Engineer: The target is ribosome maturation factor RimP from a Marinimicrobia bacterium, and the site spans helix, strand and loop residues.

Its sequence is: MDTLKQKISDLIPEHMVLLDCVEFASQSRVKIVVDGKIPVDLSTTTTIARNVRDSGLLDSIYPQGFQLEVTSPGVDAPLIHPIQFEKNIGKRIRLKMWGDSELIQVEICNVSEKGFDGKLVNGHKDIFQFDEIESAKVEIKF

The starting nanobody, numbered sequentially rather than by antibody convention, is: QVQLVESGGGLVQVGGSLRLSCVVSGSIGPFFRIGWYRQAPGKRREMVADIIFFWETRYAGSVKGRFTISRDNAKKTSYLQMNNVKPEDTGVYYCRLSRSSEYWGQGTQVTVSS

A model of the two together, with the target as the first chain:
């Protein structure tokens, strides 16, 4: 599991990340989820799939054949990696912070290694550290 | 409530291998650091390996190239693969999880014999 995930991660473009790798070994299927600083399109997922197939990595594991799916998170998926905050600069998100009972609505303004600068609904700006975030989603409803 | 339970420790011959596991229970969110620390008798607890969020691993110089840290988010488990172990790797290995708060496991003993 982890060895396969590490090897696939090495094949992901440097401006993107591997968010998940799920192996359905009994079905000879592998699903990988990627994301990046800009929206992921079909051309990008197709290119990644081709590179993974051409590497021979999965052929050594599944010599009789395999299915490979490369996808990106849906619009309502939680943000789980700092690069996804970079992708969503300018968008409003719903945050839940550890120790707080209420959700915070904030616009992502700038992203750093440890967190992001956000603008609250009232116009005030604040700094949010990733390790204080329990959950985050791009706002699609209240 | 977050709890960490280590397993996989024991006796291993010099040059051998062990795999330690740390199972996390409770809600931890996506943004946490998880790692392994060790303590030999009479010495301070030292970092062995660490994963910061999903995207950065760190290793103590003494274990680089021999140990590999990984995690399985679906199983909420961190692994420390220890290869080519040396006598100086003997000690109690602790799992540490950190976010806004810090959590430690009970420790698991690793003893390297010649």
């Amino acid at each position: 599991m982890d060895t396969l995930k590490q090897k696939i991660s090495d094949l992901i473009p440097e401006h993107m990340v591997l968010l998940d790798c799920v192996e359905f070994a009994s079905q000879s299927r592998v699903k990988i989820v990627v994301d990046g600083k800009i929206p992921v399109d079909l051309s990008t997922t197709t290119t990644i799939a081709r590179n993974v197939r051409d590497s021979g990595l999965l052929d050594s594991i599944y010599p009789q054949g395999f299915q490979l799916e490369v996808t990106s998170p849906g619009v309502d998926a939680p943000l789980i990696h700092p690069i996804q905050f970079e992708k969503n600069i300018g968008k409003r998100i719903r945050l839940k912070m550890w120790g707080d009972s209420e959700l915070i609505q904030v616009e992502i303004c700038n992203v750093s290694e440890k967190g992001f600068d956000g603008k609250l609904v009232n116009g005030h700006k604040d700094i949010f550290q990733f390790d204080e975030i329990e959950s985050a989603k791009v706002e699609i409803k209240f | 409530q977050v709890q960490l339970v280590e397993s996989g420790g024991g006796l291993v011959q010099v040059g051998g291998s062990l795999r330690l596991s740390c199972v996390v229970s409770g809600s931890i969110g996506p943004f946490f650091r998880i790692g392994w620390y060790r303590q030999a008798p009479g010495k301070r607890r030292e970092m062995v390996a660490d994963i910061i969020f999903f995207w950065e691993t760190r290793y103590a110089g003494s274990v680089k190239g021999r140990f590999t840290i990984s995690r399985d988010n679906a199983k909420k488990t961190s692994y420390l693969q220890m290869n080519n172990v040396k006598p100086e790797d003997t000690g109690v290995y602790y799992c540490r999880l950190s976010r806004s708060s810090e959590y430690w496991g009970q420790g698991t003993q690793v003893t390297v014999s010649s």

Analyst: Every structure and outcome here is a prediction, with no experiment behind it. In the binder's CDR1, Pro30 rests on target Ile80, and Phe31 nestles among Ile80, His81, Pro82, Phe85, Phe130 and Ile133. CDR2 lies alongside, and CDR3 reaches target Trp98 and Asp131.

Engineer: The first trial is Gly29Val + Arg33Leu. Gly29 grazes target Trp98 and Glu134, while Arg33 has no steady partner.

Analyst: It ranks worse, with no reliable placement, so the start remains our reference, the best design so far. Valine may restrict CDR1, though either substitution could be responsible.

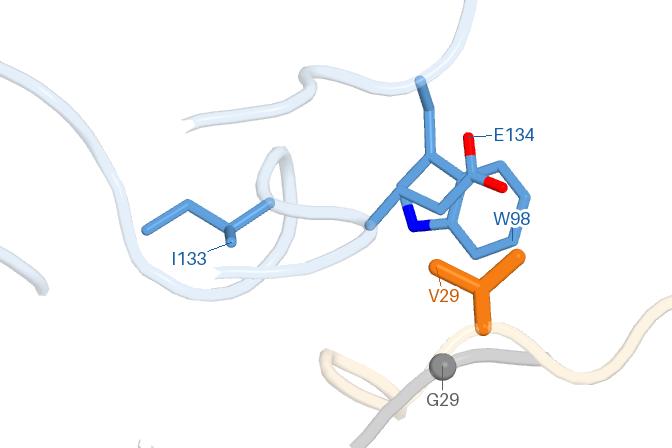
Gly29Val overlaid on the reference pose, with the old residue gray, the new orange, and target Trp98, Ile133 and Glu134 blue. Here and below, any dashes link polar atoms that lie close in one sampled model; the description keeps to bonds found in a majority of the models.

Engineer: What about Ile52Asn + Phe54Gly + Arg58Lys + Ser100Lys? Phe54 lies against target Ile80 and His81, Ser100 shares a backbone hydrogen bond with target Asp131, and the others lack steady contacts.

Analyst: The modelled interface improves, making this the reference. Gly54's backbone hydrogen-bonds to target His81, binder Trp55 gains target Leu19, and Lys100 only brushes Asp131. Removing the ring may let CDR2 settle closer, but no substitution is isolated.

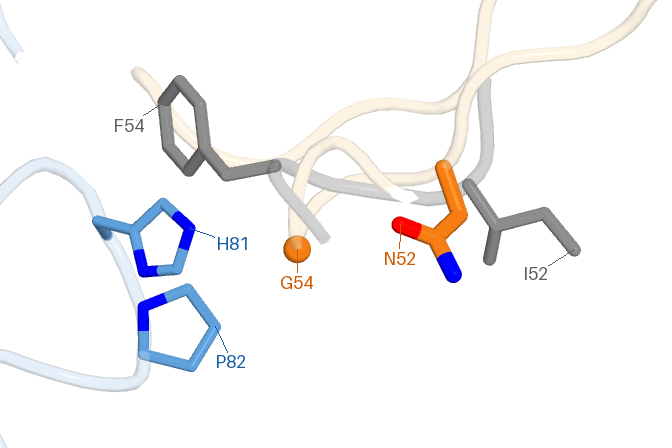
Phe54Gly and Ile52Asn near target His81 and Pro82, with the old binder overlaid on the new pose.

Engineer: And Phe53Ile? In this reference, Phe53 only skims target Pro82, Glu113 and Phe130.

Analyst: Computed binding goes up, and Ile53 is carried forward. It packs against Pro82 and Phe130, suggesting that a compact, branched side chain fits this nonpolar patch better than a flat ring.

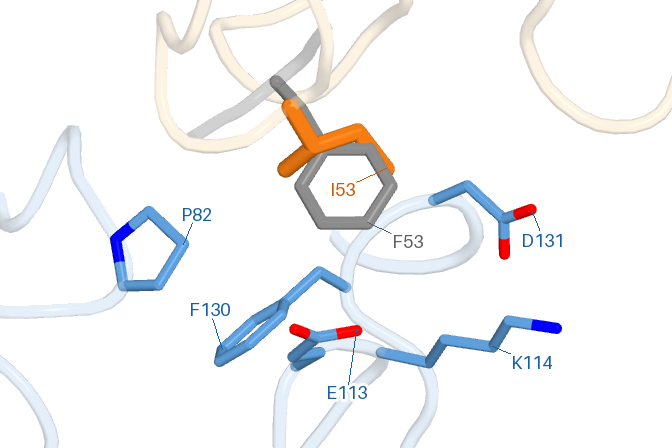
Phe53Ile beside target Pro82, Glu113 and Phe130.

Engineer: Ile53Ala + Glu56Thr changes that same residue, plus a CDR2 glutamate with no lasting target contact.

Analyst: It ranks far worse, and no dependable pose emerges. Alanine is probably too short to span target Pro82 and Phe130, although this trial cannot separate the substitutions.

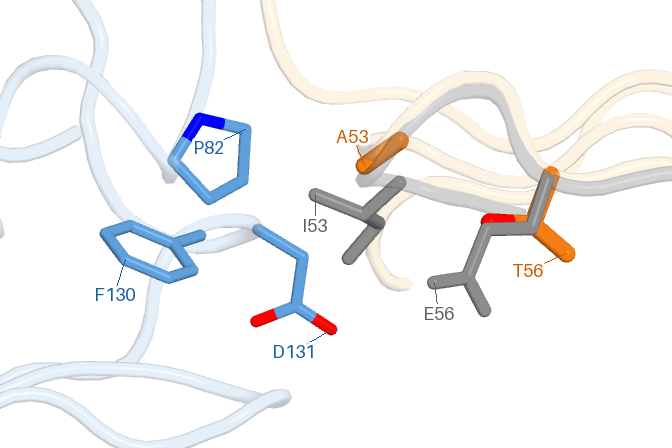
Ile53Ala and Glu56Thr with target Pro82, Phe130 and Asp131.

Engineer: How does Phe31Tyr + Gly54His fare? Phe31 sits among target Ile80, His81, Phe85, Phe130 and Ile133, and Gly54 bonds to His81.

Analyst: By the model, it is far less likely to bind, and its position is uncertain. Tyrosine may push a hydroxyl into a largely hydrophobic pocket, or histidine may disturb the backbone's approach.

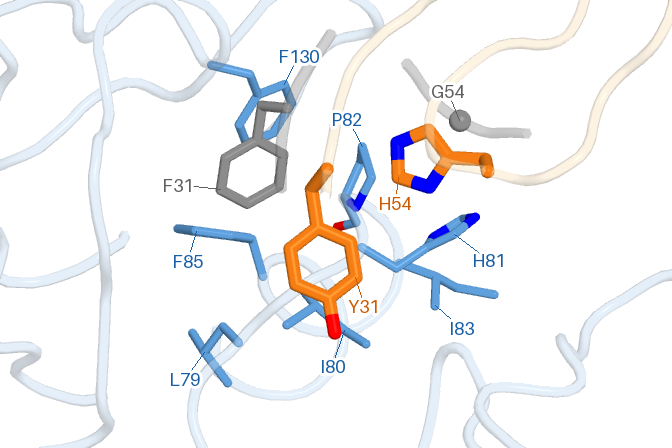
Phe31Tyr and Gly54His overlaid on the reference pose near target His81, Phe85 and Phe130.

Engineer: Take Pro30Lys + Ile53His. Pro30 touches target Ile80, and Ile53 covers target Pro82 and Phe130.

Analyst: The modelled interface deteriorates sharply, leaving no trustworthy contacts. Both substitutions bring polar groups to nonpolar surfaces, which plausibly costs hydration without supplying a partner.

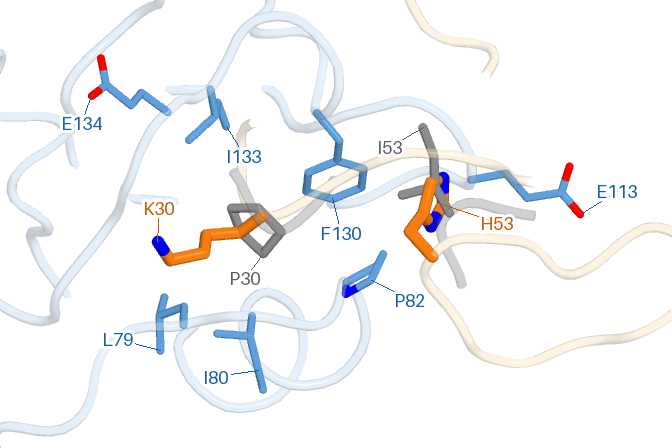
Ile53His and Pro30Lys overlaid on the reference pose beside target Ile80, Pro82 and Phe130.

Engineer: Next is Ser27Ala + Gly29Glu + Phe31Leu + Gly54Asn. Ser27 meets target Trp98, Gly29 grazes it, Phe31 fills the pocket, and Gly54 bonds to target His81.

Analyst: The set is predicted to be very harmful, and the binder has no clear placement. Leucine might underfill the pocket, while replacing the glycines could reshape both loops.

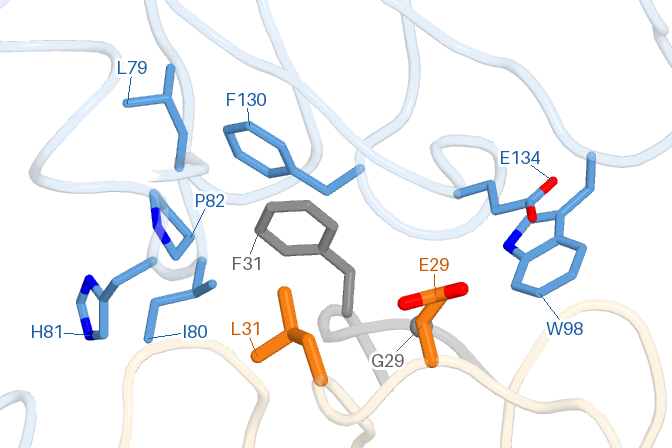
Phe31Leu and Gly29Glu overlaid on the reference pose near target Ile80, Trp98 and Phe130.

Engineer: And Ile28Asn + Phe31Leu + Ile53Met + Gly54Ser? Ile28 brushes target Trp98, while the others engage the surface around target His81 and Phe130.

Analyst: Computed binding drops steeply, with no settled pose. Losing Phe31 and Gly54 is a recurring suspect, but their effects remain entangled.

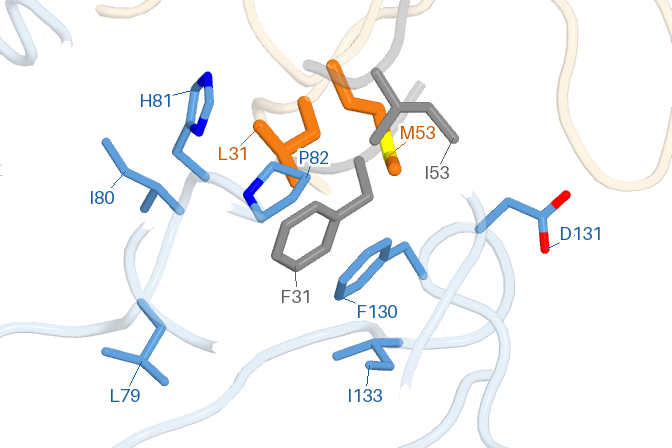
Phe31Leu and Ile53Met overlaid on the reference pose by target His81, Pro82 and Phe130.

Engineer: What does Ile28Met do alone, given that light touch on target Trp98?

Analyst: It ranks far worse. Met28 still grazes Trp98, but Gly54 loses its bond to target His81, and Trp55 leaves target Val17 and Leu19 while gaining Lys5. Lys100 picks up a backbone hydrogen bond with target Asp131. Ile28 may therefore support a CDR1 shape that positions the whole binder.

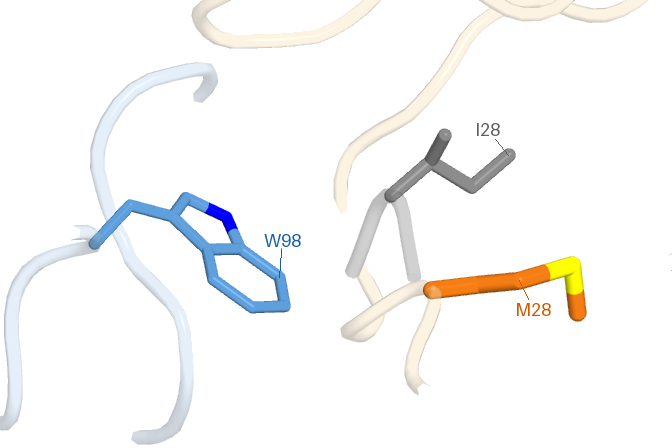
Ile28Met next to target Trp98.

Engineer: Consider Phe32Tyr + Ile53Ala + Ser98Thr + Lys100Arg. Phe32 and Ser98 lack steady partners, Ile53 covers target Pro82 and Phe130, and Lys100 now forms a salt bridge with target Glu132.

Analyst: This one is less likely to bind, by the model. Arg100 keeps the bridge and adds a hydrogen bond to target Trp98's backbone, but Ala53 loses Phe130 and scarcely reaches Pro82. That lost packing is the likeliest cost.

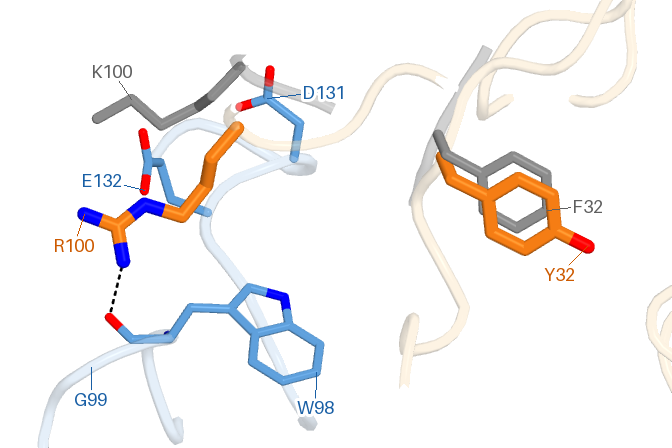
Lys100Arg and Phe32Tyr with target Trp98, Asp131 and Glu132.

Engineer: What about Ser98Thr by itself, at that CDR3 position without a steady partner?

Analyst: It is predicted to be harmless but no real gain, so the reference stays. Thr98 also makes no lasting contact, and presumably has room for its extra methyl.

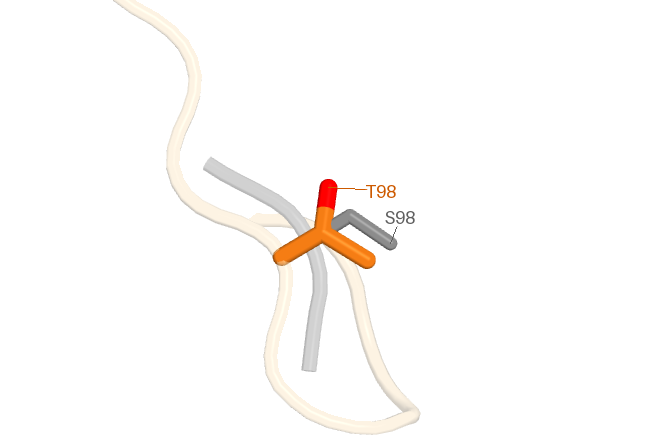
Ser98Thr, with no target residue near enough to draw.

Engineer: Ile53Phe + Lys100Val changes the residue on target Pro82 and Phe130, and the one bridging to target Glu132.

Analyst: Computed binding goes down. Phe53 retains only Phe130, and Val100 touches Glu132 without pairing charges. The earlier comparison at 53 suggests the ring fits less well, and the lost salt bridge may contribute.

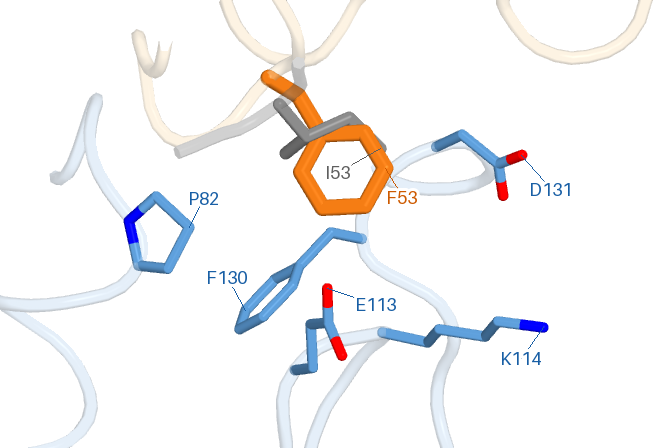
Ile53Phe beside target Pro82, Glu113 and Phe130.

Engineer: How about Trp55Leu? This CDR2 tryptophan lies across target Val17, Leu19, Ile80 and His81.

Analyst: The modelled interface deteriorates greatly, and no convincing pose remains. Leucine is hydrophobic too, so the indole's breadth is probably what lets it span these two stretches of the target.

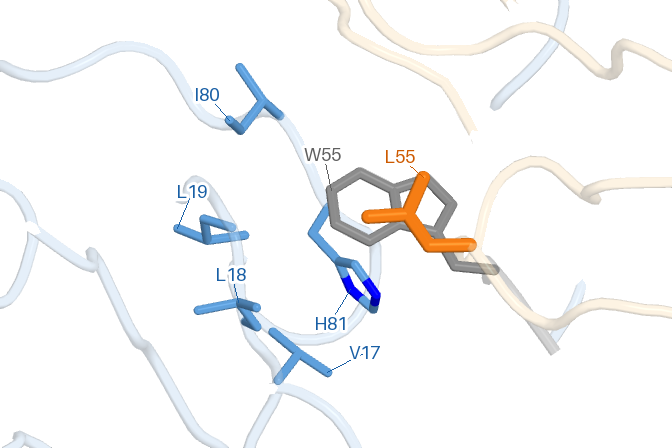
Trp55Leu among target Val17, Leu19, Ile80 and His81.

Engineer: Then Ile28Lys + Pro30Ala + Gly54Asp + Arg99Tyr? Ile28 grazes target Trp98, Pro30 meets target Ile80, Gly54 bonds to target His81, and Arg99 leans on target Trp98 and Asp131.

Analyst: It ranks far worse. Without a credible pose, the contacts cannot say why, though all three binding loops are altered at once.

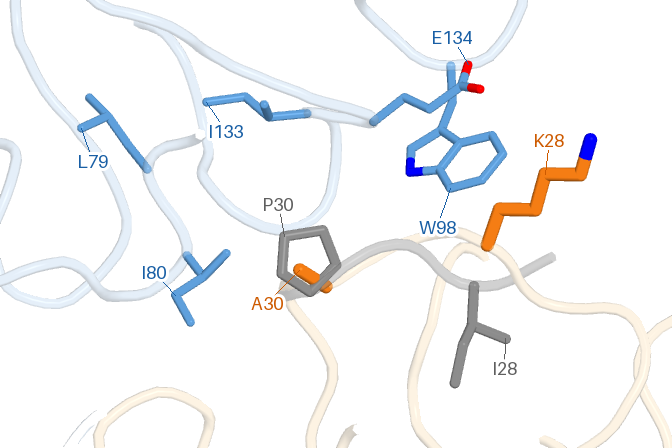
Pro30Ala and Ile28Lys overlaid on the reference pose near target Ile80 and Trp98.

Engineer: And Ile53Val + Lys100Arg, where the old residues meet target Pro82 and Phe130, and target Glu132, respectively?

Analyst: Computed binding is about level, and the reference stands. Val53 touches its patch only lightly. Arg100 contacts Glu132 without the salt bridge, lies against target Trp98 and hydrogen-bonds to its backbone. Both changes may be mild, or they may offset each other.

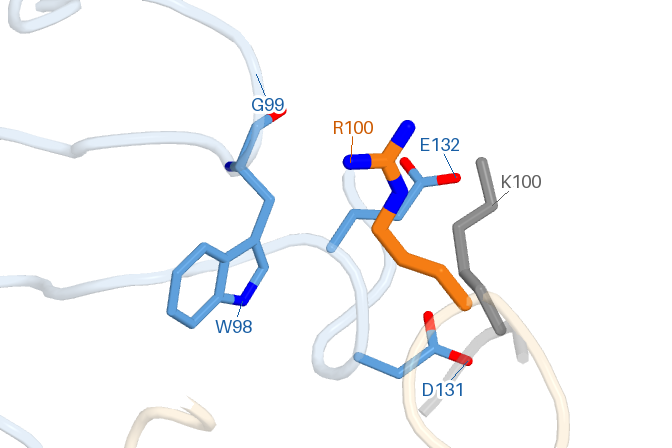
Lys100Arg beside target Trp98 and Glu132.

Engineer: Glu102Asp shortens a CDR3 residue that has no steady target contact. What happens?

Analyst: It ranks about the same and is not adopted. Asp102 keeps the charge and likewise finds no partner, so the target probably sees little difference.

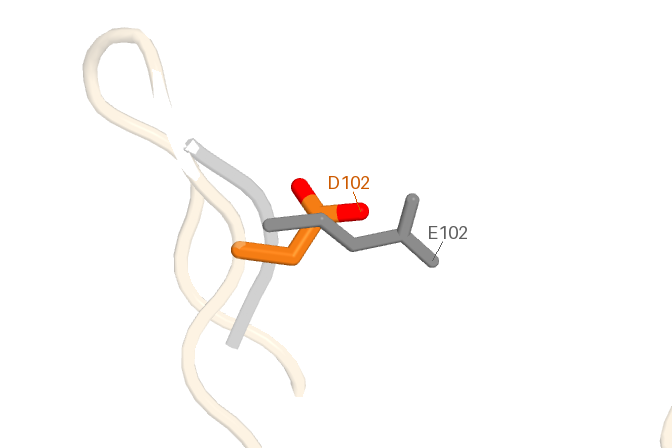
Glu102Asp, with no target residue within drawing range.

Engineer: What of Ile28Lys + Gly29Val + Gly54Asn + Arg99Ser? The first two positions skim target Trp98, Gly54 bonds to target His81, and Arg99 meets target Trp98 and Asp131.

Analyst: The model finds it much less likely to bind and cannot place it reliably. Altered loop shapes or lost packing on Trp98 could each explain that.

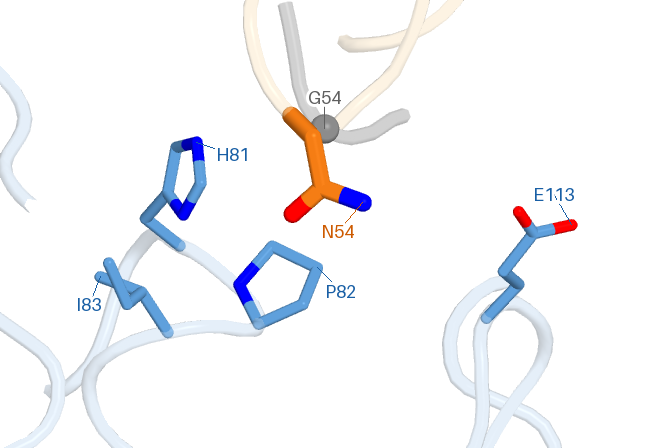
Gly54Asn overlaid on the reference pose beside target His81 and Pro82.

Engineer: And Glu56Thr + Glu102Asp? Neither glutamate holds a target contact.

Analyst: The pair is predicted to be helpful and becomes the reference. Neither new residue steadily touches the target, so contacts don't explain the gain. Since Glu102Asp alone is neutral, Glu56Thr or the combination seems responsible, perhaps by removing negative charge.

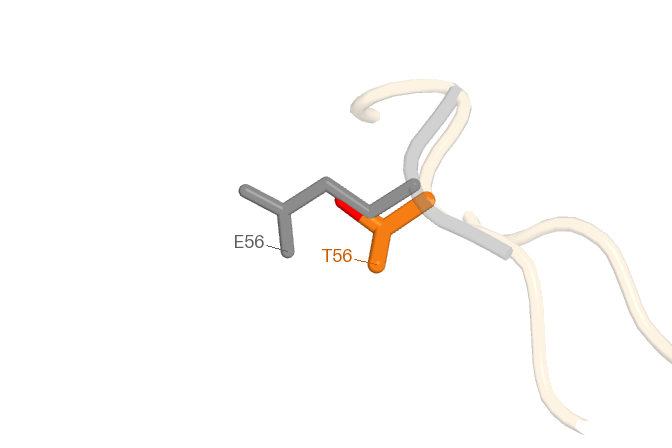
Glu56Thr, with no target residue close enough to show.

Engineer: Which design is best overall?

Analyst: That one, carrying Ile52Asn + Phe53Ile + Phe54Gly + Glu56Thr + Arg58Lys + Ser100Lys + Glu102Asp. It ranks far better than the start, with moderate confidence in its predicted interface.

Its sequence is: QVQLVESGGGLVQVGGSLRLSCVVSGSIGPFFRIGWYRQAPGKRREMVADINIGWTTKYAGSVKGRFTISRDNAKKTSYLQMNNVKPEDTGVYYCRLSRKSDYWGQGTQVTVSS

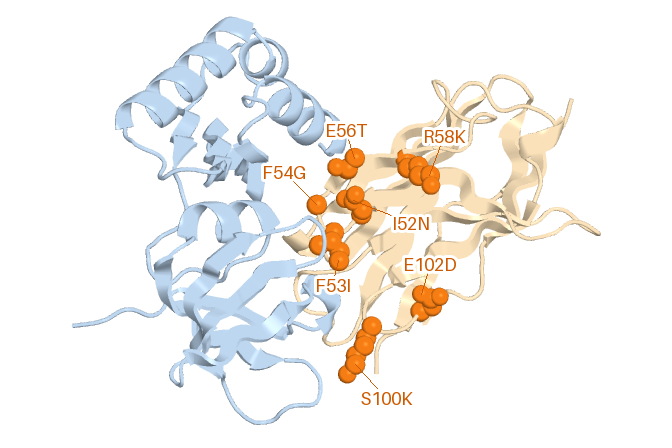
The final complex, with the target pale blue, the binder pale orange, and side chains that differ from the start as orange spheres.

Engineer: So what does this target want from a binder?

Analyst: The predictions favor closely fitted hydrophobic contacts: binder Phe31 in the pocket around target Ile80, Phe85 and Phe130, a broad Trp55 reaching from target Leu19 to His81, and a branched aliphatic residue at 53 against target Pro82 and Phe130. They also favor Gly54, whose backbone bonds to His81, though it is never changed alone. At the rim, binder Pro30 covers Ile80, while Ser27 and Arg99 meet target Trp98.

Conservative changes at binder positions 98, 100 and 102 appear tolerated. The predictions argue against shrinking Trp55, putting alanine or a ring at 53, and, less directly, replacing Phe31 or Gly29. They also favor keeping Ile28, which hardly touches the target yet is costly to change even to methionine.